Designing a minibinder against gluconokinase

The target is gluconokinase from Robiginitomaculaceae.

Target sequence: MSAGSSYEMIMLDGHIIIMGVSGCGKSTVGKMLAEHLGRPFLEGDDFHPAENVSKMASGQALTNQDREAWIKALCHSANESQLSIIACSALNATVRNWLGAGLEKSVSYIWLKGSETLLAKRLATRSNHFFSPSLLASQFAALDPQEDAIAVSVNQPVEAIIAEILSALDDE

Starting binder sequence: ELEEALQKLTPEQREEFYEVVATIDDYQSPGERAAERELGRPVEPGPNALEIIMSYMGPAARAFFLEQIERLRELLELMQ

Structure prediction before any mutation:
Amino acid sequence: MSAGSSYEMIMLDGHIIIMGVSGCGKSTVGKMLAEHLGRPFLEGDDFHPAENVSKMASGQALTNQDREAWIKALCHSANESQLSIIACSALNATVRNWLGAGLEKSVSYIWLKGSETLLAKRLATRSNHFFSPSLLASQFAALDPQEDAIAVSVNQPVEAIIAEILSALDDE
Amino acid sequence: ELEEALQKLTPEQREEFYEVVATIDDYQSPGERAAERELGRPVEPGPNALEIIMSYMGPAARAFFLEQIERLRELLELMQ
Repeated sequence: MSAGSSYEMIMLDGHIIIMGVSGCGKSTVGKMLAEHLGRPFLEGDDFHPAENVSKMASGQALTNQDREAWIKALCHSANESQLSIIACSALNATVRNWLGAGLEKSVSYIWLKGSETLLAKRLATRSNHFFSPSLLASQFAALDPQEDAIAVSVNQPVEAIIAEILSALDDE
Repeated sequence: ELEEALQKLTPEQREEFYEVVATIDDYQSPGERAAERELGRPVEPGPNALEIIMSYMGPAARAFFLEQIERLRELLELMQ
């Protein structure tokens, strides 16, 4: 393919990782984006090996080796598929490094900005006395898991989220 | 500034902060998804959300999850 032609739009058709705190809408956004682009959707949590699921159920910490096995399984599935939209929290830079190394095609990260507020609100409980709600919100607002991620606010209708993502990807 | 708060942690503590946050999110994801299926809507943010999510955990998983929550609290205090 020649550089500087219409194939640059196709080259920007790498995998897309939708990041955010659990329950923030990653799967909803990811499914809608995948439908819009005519691409597969992969739910990252579905790729945990059975051993990881068992460890968590029994109250054991996942090791980096365990998380690497998870990401390898996810990447294997994505590499056998068309370019995919992937819902994965990827809040840990090590996880993102494994995604980048394991996926054969390029990766774009979408951060659902504001999802950290869900985590802060879940942790802010009157019976827990250990957390100040304003301190949690302030500290979690600094949570930016990927410096070059495209940040899109969750505080808008899902259709507007999709439009903003599509616009940002087209500008690449 | 917010970036200055993270710099109050040692490099090992900063790595632990991100690990603990990721672990908390990993542990709550199945419970949040199960609760959403039963409620027909996402679990609403707030103090009751954590109890709802933990109700889908067994005692060992819940105990470990609460340990991670306490560790996060300690790290946040170091960042103030």

All structures and binding effects here are predicted by computation, and none has been measured.

What happens with R to G at position 73, in the binder's fourth helix, where the arginine lies against the target's F130 and F131? Computed binding goes down sharply, and the variant cannot be placed reliably on the target. Glycine offers the aromatic rings no side chain and tends to weaken helices, either of which could matter.

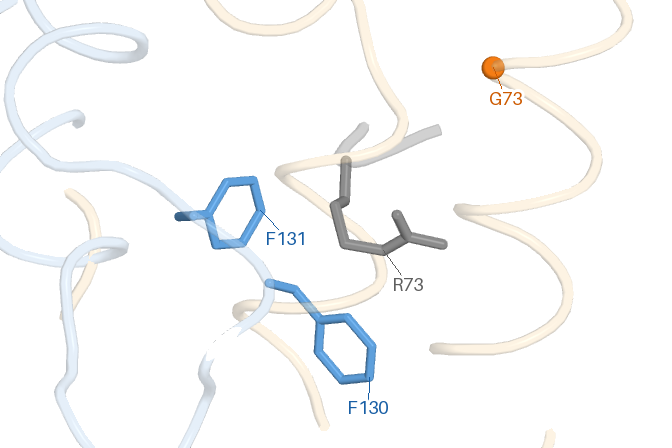
R to G at position 73, overlaid on the parent's pose near target F130 and F131, with the old side chain gray, the new one orange and target residues blue. Throughout, dashed lines are the polar contacts of just the one model drawn; the text goes by what most predictions agree on, which may be fewer bonds.

Next door, binder L72 touches the target's F140. How does L to I at position 72 fare? It is computed to be strongly unfavorable, leaving the binding mode uncertain. Isoleucine is just as hydrophobic but branches closer to the backbone, so shape may be the difficulty.

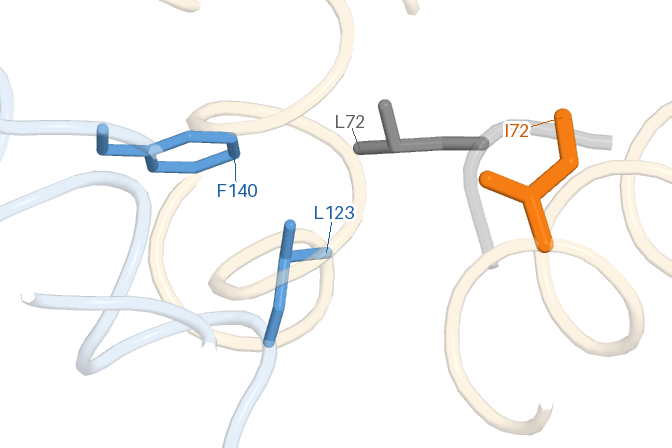
L to I at position 72, overlaid on the parent's pose near target L123 and F140.

Binder M54, in the third helix, has no lasting contact with the target. What comes of M to E at position 54? The variant is a much better predicted binder and becomes the parent. E54 makes no lasting contact either, but the binder repositions. Its D25 gains a hydrogen bond to target S89, its D26 meets L62 and its P45 meets G23, while its Y18 leaves L143 and some polar links are lost. The benefit appears indirect, and the contacts do not reveal how it arises.

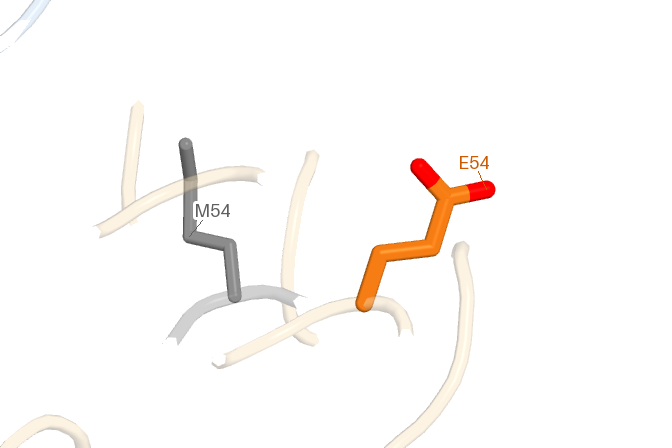
M to E at position 54, with the old binder overlaid on the new pose and no target residue close enough to draw.

In the second helix, binder Y27 rests on target M56 and hydrogen bonds to the backbone of M56 and Q60. What about Y to W at position 27? Computed binding falls steeply. In an altered pose, tryptophan touches target M56, G59 and Q60 but makes neither hydrogen bond. The larger ring probably cannot replace tyrosine's well-placed polar interactions.

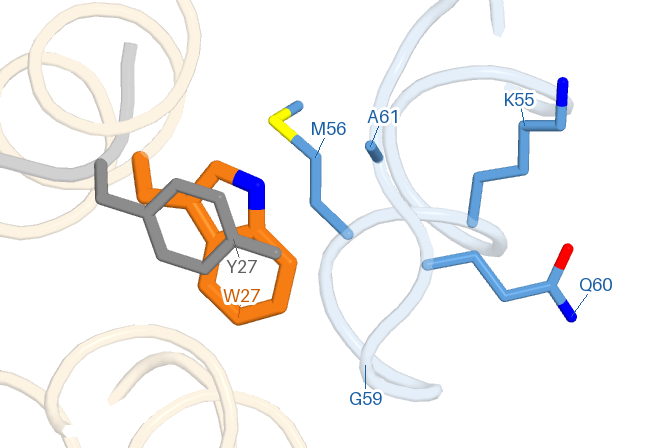
Y to W at position 27, with target K55, M56, G59, Q60 and A61.

Binder E44 sits in a loop and has no regular partner on the target. Does E to V at position 44 matter? It is computed to be highly unfavorable, and no dependable complex emerges. Contacts cannot explain this, though valine might change the loop's preferred shape.

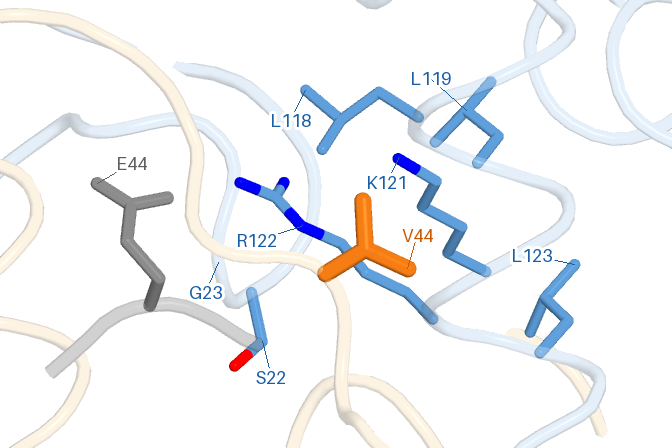
E to V at position 44, overlaid on the parent's pose near target S22, G23, L118, L119 and K121 to L123.

Binder R33, in the second helix, lies against target E43 and D45 and forms a salt bridge with E43. Where does R to H at position 33 lead? Computed binding is about unchanged, and the parent stays. The binder adjusts, its L76 leaves target F131, and histidine hydrogen bonds to target S27, E43 and D45. Those bonds plausibly make up for the salt bridge.

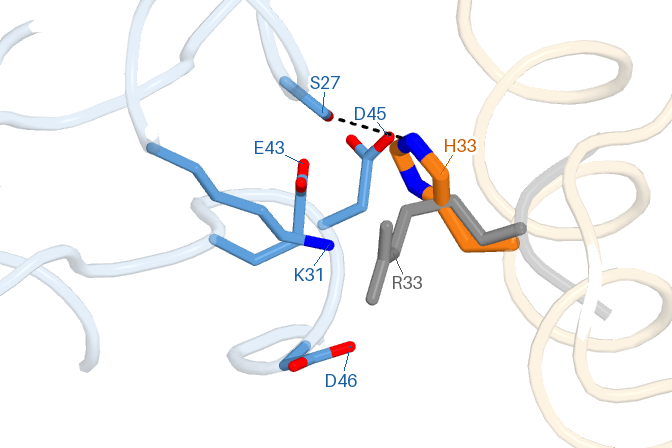
R to H at position 33, with target S27, K31, E43, D45 and D46.

Back in the loop, binder P45 touches target G23 and R122. What follows from P to N at position 45? The mutation is computed to be roughly neutral and is not kept. Asparagine finds no stable partner, and binder L76 loses target F131, which suggests that these contacts contribute little in this parent.

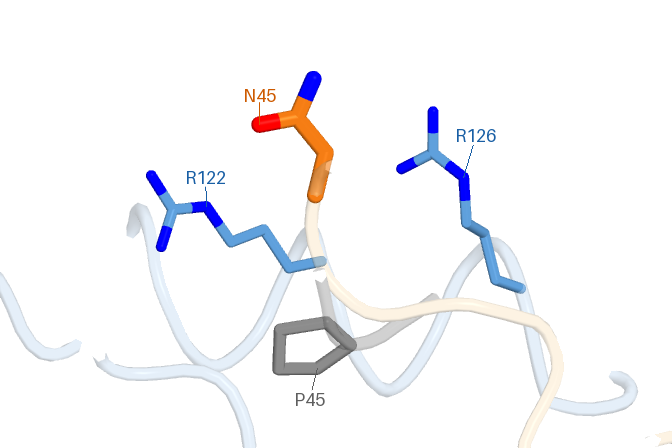
P to N at position 45, with the old binder overlaid on the new pose near target R122 and R126.

Binder P47, in the same loop, only grazes target T125 and R126. How about P to F at position 47? Computed binding holds level, so proline stays. The phenylalanine merely brushes target R126, apparently finding no surface on which to bury its ring.

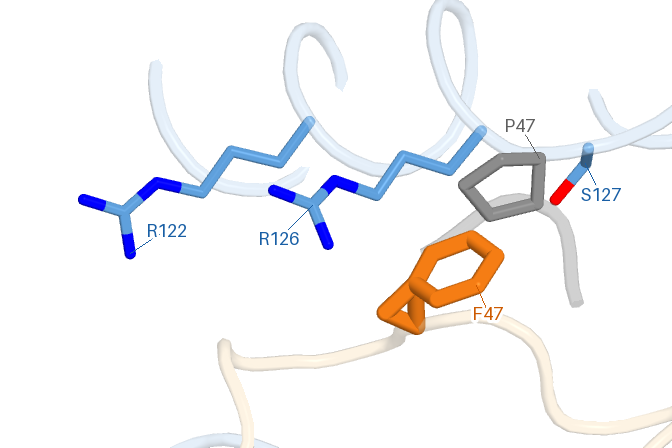
P to F at position 47, with the old binder overlaid on the new pose near target R122, R126 and S127.

In the current parent, binder R73 makes only glancing contact with target F131. What does R to L at position 73 do? The variant is a far poorer predicted binder, with no trustworthy placement. Leucine suits helices, so helix weakening alone is unlikely to account for both this and the glycine result. Arginine's reach or charge may matter, although its faint contact here does not show why.

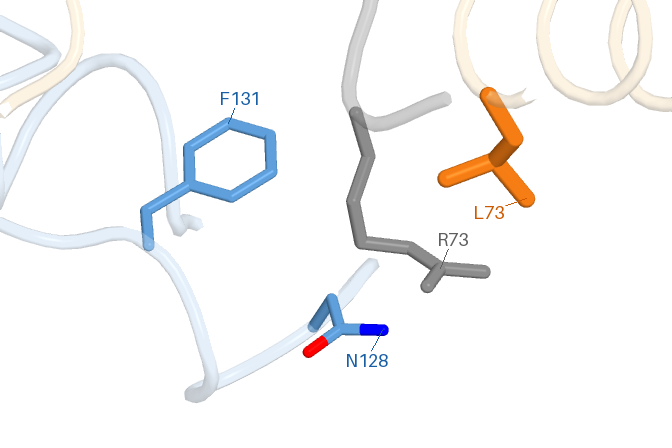
R to L at position 73, overlaid on the parent's pose near target N128 and F131.

Return to binder R33, beside target D45 and paired with E43. What is the effect of R to K at position 33? Computed binding goes down. Lysine still touches target E43 and D45, but its salt bridge is with D46, which binder R37 loses as the binder moves. Since histidine is tolerated, suitable hydrogen bonding around E43 may count for more than positive charge alone.

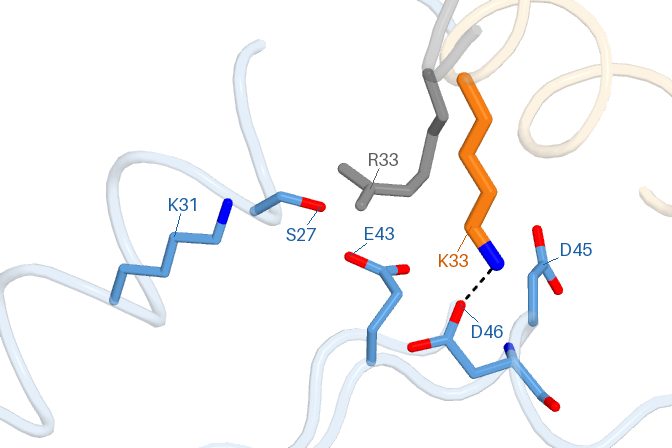
R to K at position 33, with target S27, K31, E43, D45 and D46.

Near the start of the first helix, binder L2 just skims target Q139. What should we expect from L to I at position 2? The mutation is computed to be very unfavorable, and the binder's position becomes uncertain. So light a contact does not explain so large an effect.

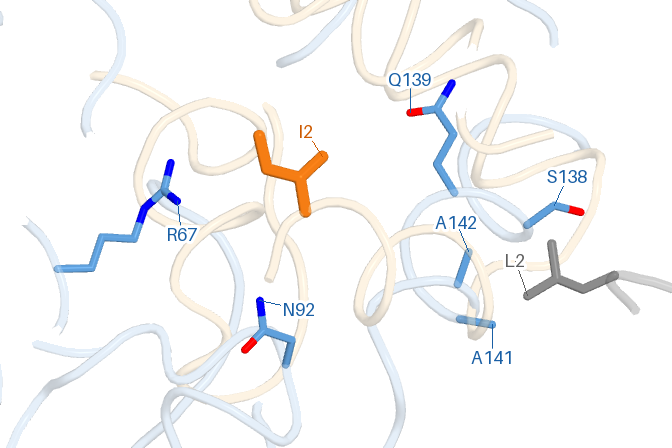
L to I at position 2, overlaid on the parent's pose near target R67, N92, S138, Q139, A141 and A142.

Binder S29, in the second helix, hydrogen bonds to target D45. How does S to G at position 29 turn out? Computed binding goes up, and this variant becomes the parent. The binder resettles, with the G29 backbone hydrogen bonding to target S22 and binder Y18 regaining target L143. Removing the side chain may let the main chain approach the target's S22 loop more closely.

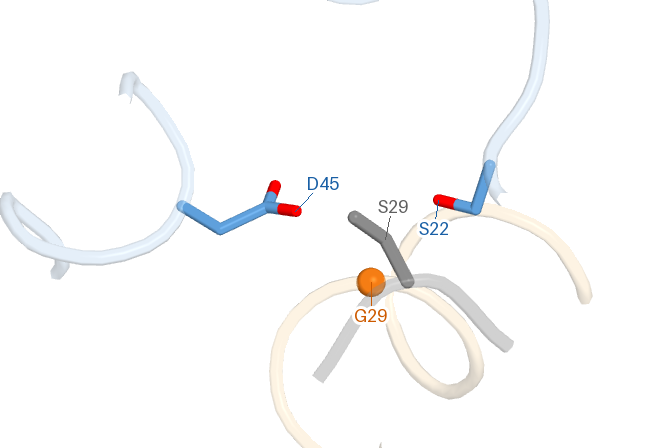
S to G at position 29, with target S22 and D45.

Binder F65, in the fourth helix, makes no consistent target contact. What happens with F to L at position 65? Computed binding drops a long way. Leucine also stays clear of the target, yet the pose changes, with binder L2 reaching target A142 and binder L6 leaving L143. Perhaps the ring supports the binder's own fold, but the interface contacts leave the cause open.

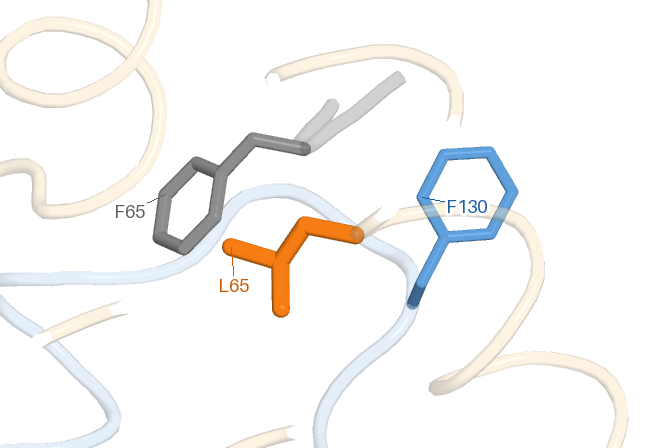
F to L at position 65, with target F130.

Binder P30, in the second helix, touches target M56. What does P to F at position 30 bring? The variant is a better predicted binder and is carried forward. The ring lies across target V53, M56 and A57, a nonpolar helical surface that it probably covers better than proline can. As the binder moves, its A22 meets target N92, its D25 bonds to the L91 backbone and its Y27 reaches G59. It gives up contacts with target L143 and the salt bridge from its R33 to D45.

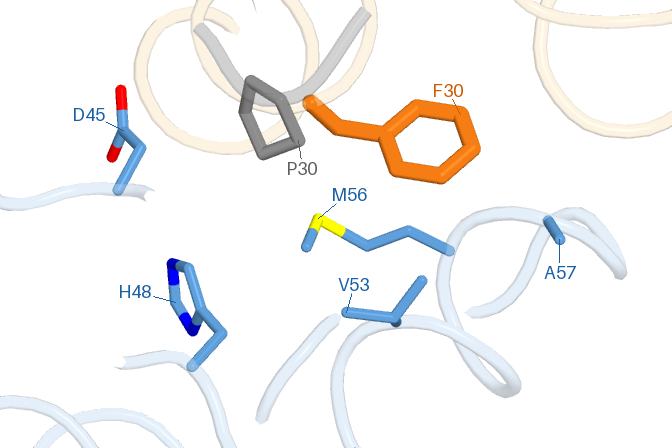
P to F at position 30, with target D45, H48, V53, M56 and A57.

Binder F64, in the fourth helix, covers target G59, Q60 and A61. What about F to P at position 64? This is computed to be strongly unfavorable. Proline touches only G59, and in the rearranged complex binder Y27 and D25 lose their bonds to the backbone of target M56 and L91, respectively, though D25 picks up S22. Both the missing ring and proline's disruption of the helix are likely causes.

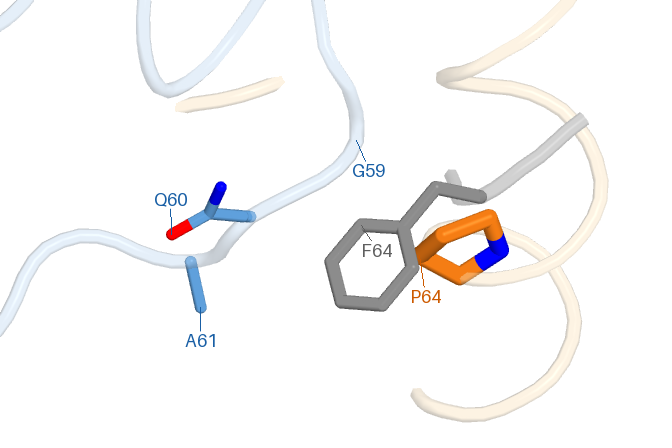
F to P at position 64, with target G59, Q60 and A61.

By now binder P47 rests against target K121 and hydrogen bonds to it through its own backbone. How does P to I at position 47 fare? Computed binding goes down substantially. Isoleucine touches target R126 instead, and the displaced binder loses its links from E19 to R67 and from D25 to L91, despite new salt bridges to target D45 and D46. Phenylalanine was tolerated in an earlier parent, so proline may matter only once the loop engages K121, or isoleucine's branching may fit badly.

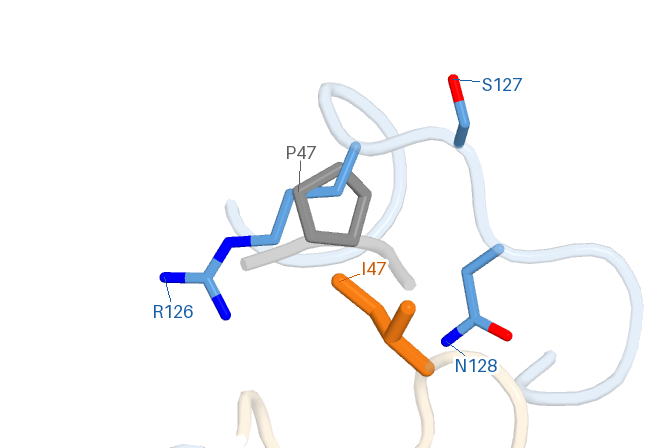
P to I at position 47, with the old binder overlaid on the new pose near target R126, S127 and N128.

Binder D25, in the second helix, hydrogen bonds to target S89 and the backbone of L91, which it also lies against. What comes of D to A at position 25? The variant is a much poorer predicted binder. Alanine holds no target contact, and binder A22, Y27 and F30 slip from target N92, G59 and A57, respectively. The carboxylate probably anchors this helix to the target loop.

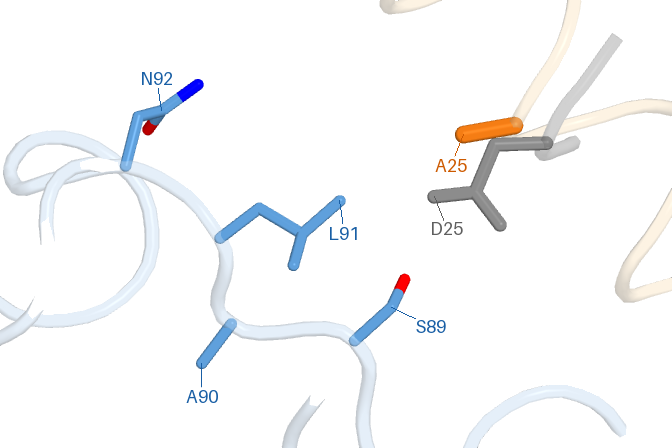
D to A at position 25, with target S89, A90, L91 and N92.

The best design overall carries M to E at position 54, S to G at position 29 and P to F at position 30. It is a far better predicted binder than the start, and its interface is modelled with confidence.

Final binder sequence: ELEEALQKLTPEQREEFYEVVATIDDYQGFGERAAERELGRPVEPGPNALEIIESYMGPAARAFFLEQIERLRELLELMQ

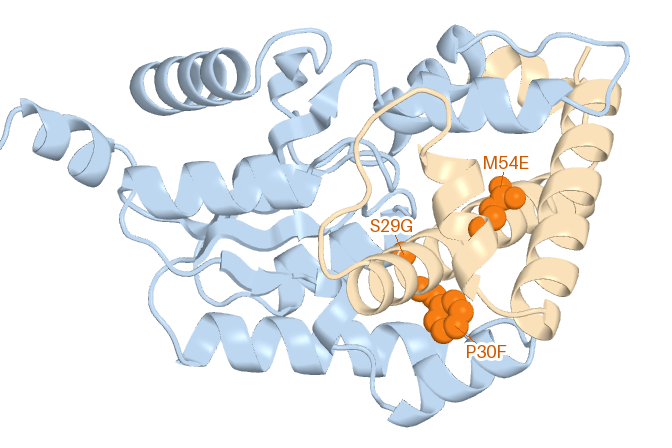
The final complex, with the target pale blue, the binder pale orange and side chains that differ from the start as orange spheres.

So what does this target want? The predictions favor a second helix with aspartate at 25 to bond with target S89 and L91, and glycine at 29 near target S22. They favor aromatic side chains along the target's V53 to A61 stretch: tyrosine at 27, which also bonds to the backbone, and phenylalanine at 30 and 64. At 33, facing target E43 and D45, arginine or histidine does better than lysine.

They also favor glutamate at 54, which in the final model forms a salt bridge with target R122, and arginine at 73, which there hydrogen bonds to target T125 and the backbone of R122 and L123 despite nearby positive charges. Proline at 47 meets target K121. Binder E19 and D26 pair with target R67, and E32 with K26, though these positions are untested.

The predictions argue against shortening the side chains at 25 and 73, tryptophan at 27, proline at 64 and isoleucine at 2, 47 or 72. Valine at 44 and leucine at 65 also carry large predicted costs, so a residue with no target contact should not be assumed free to change.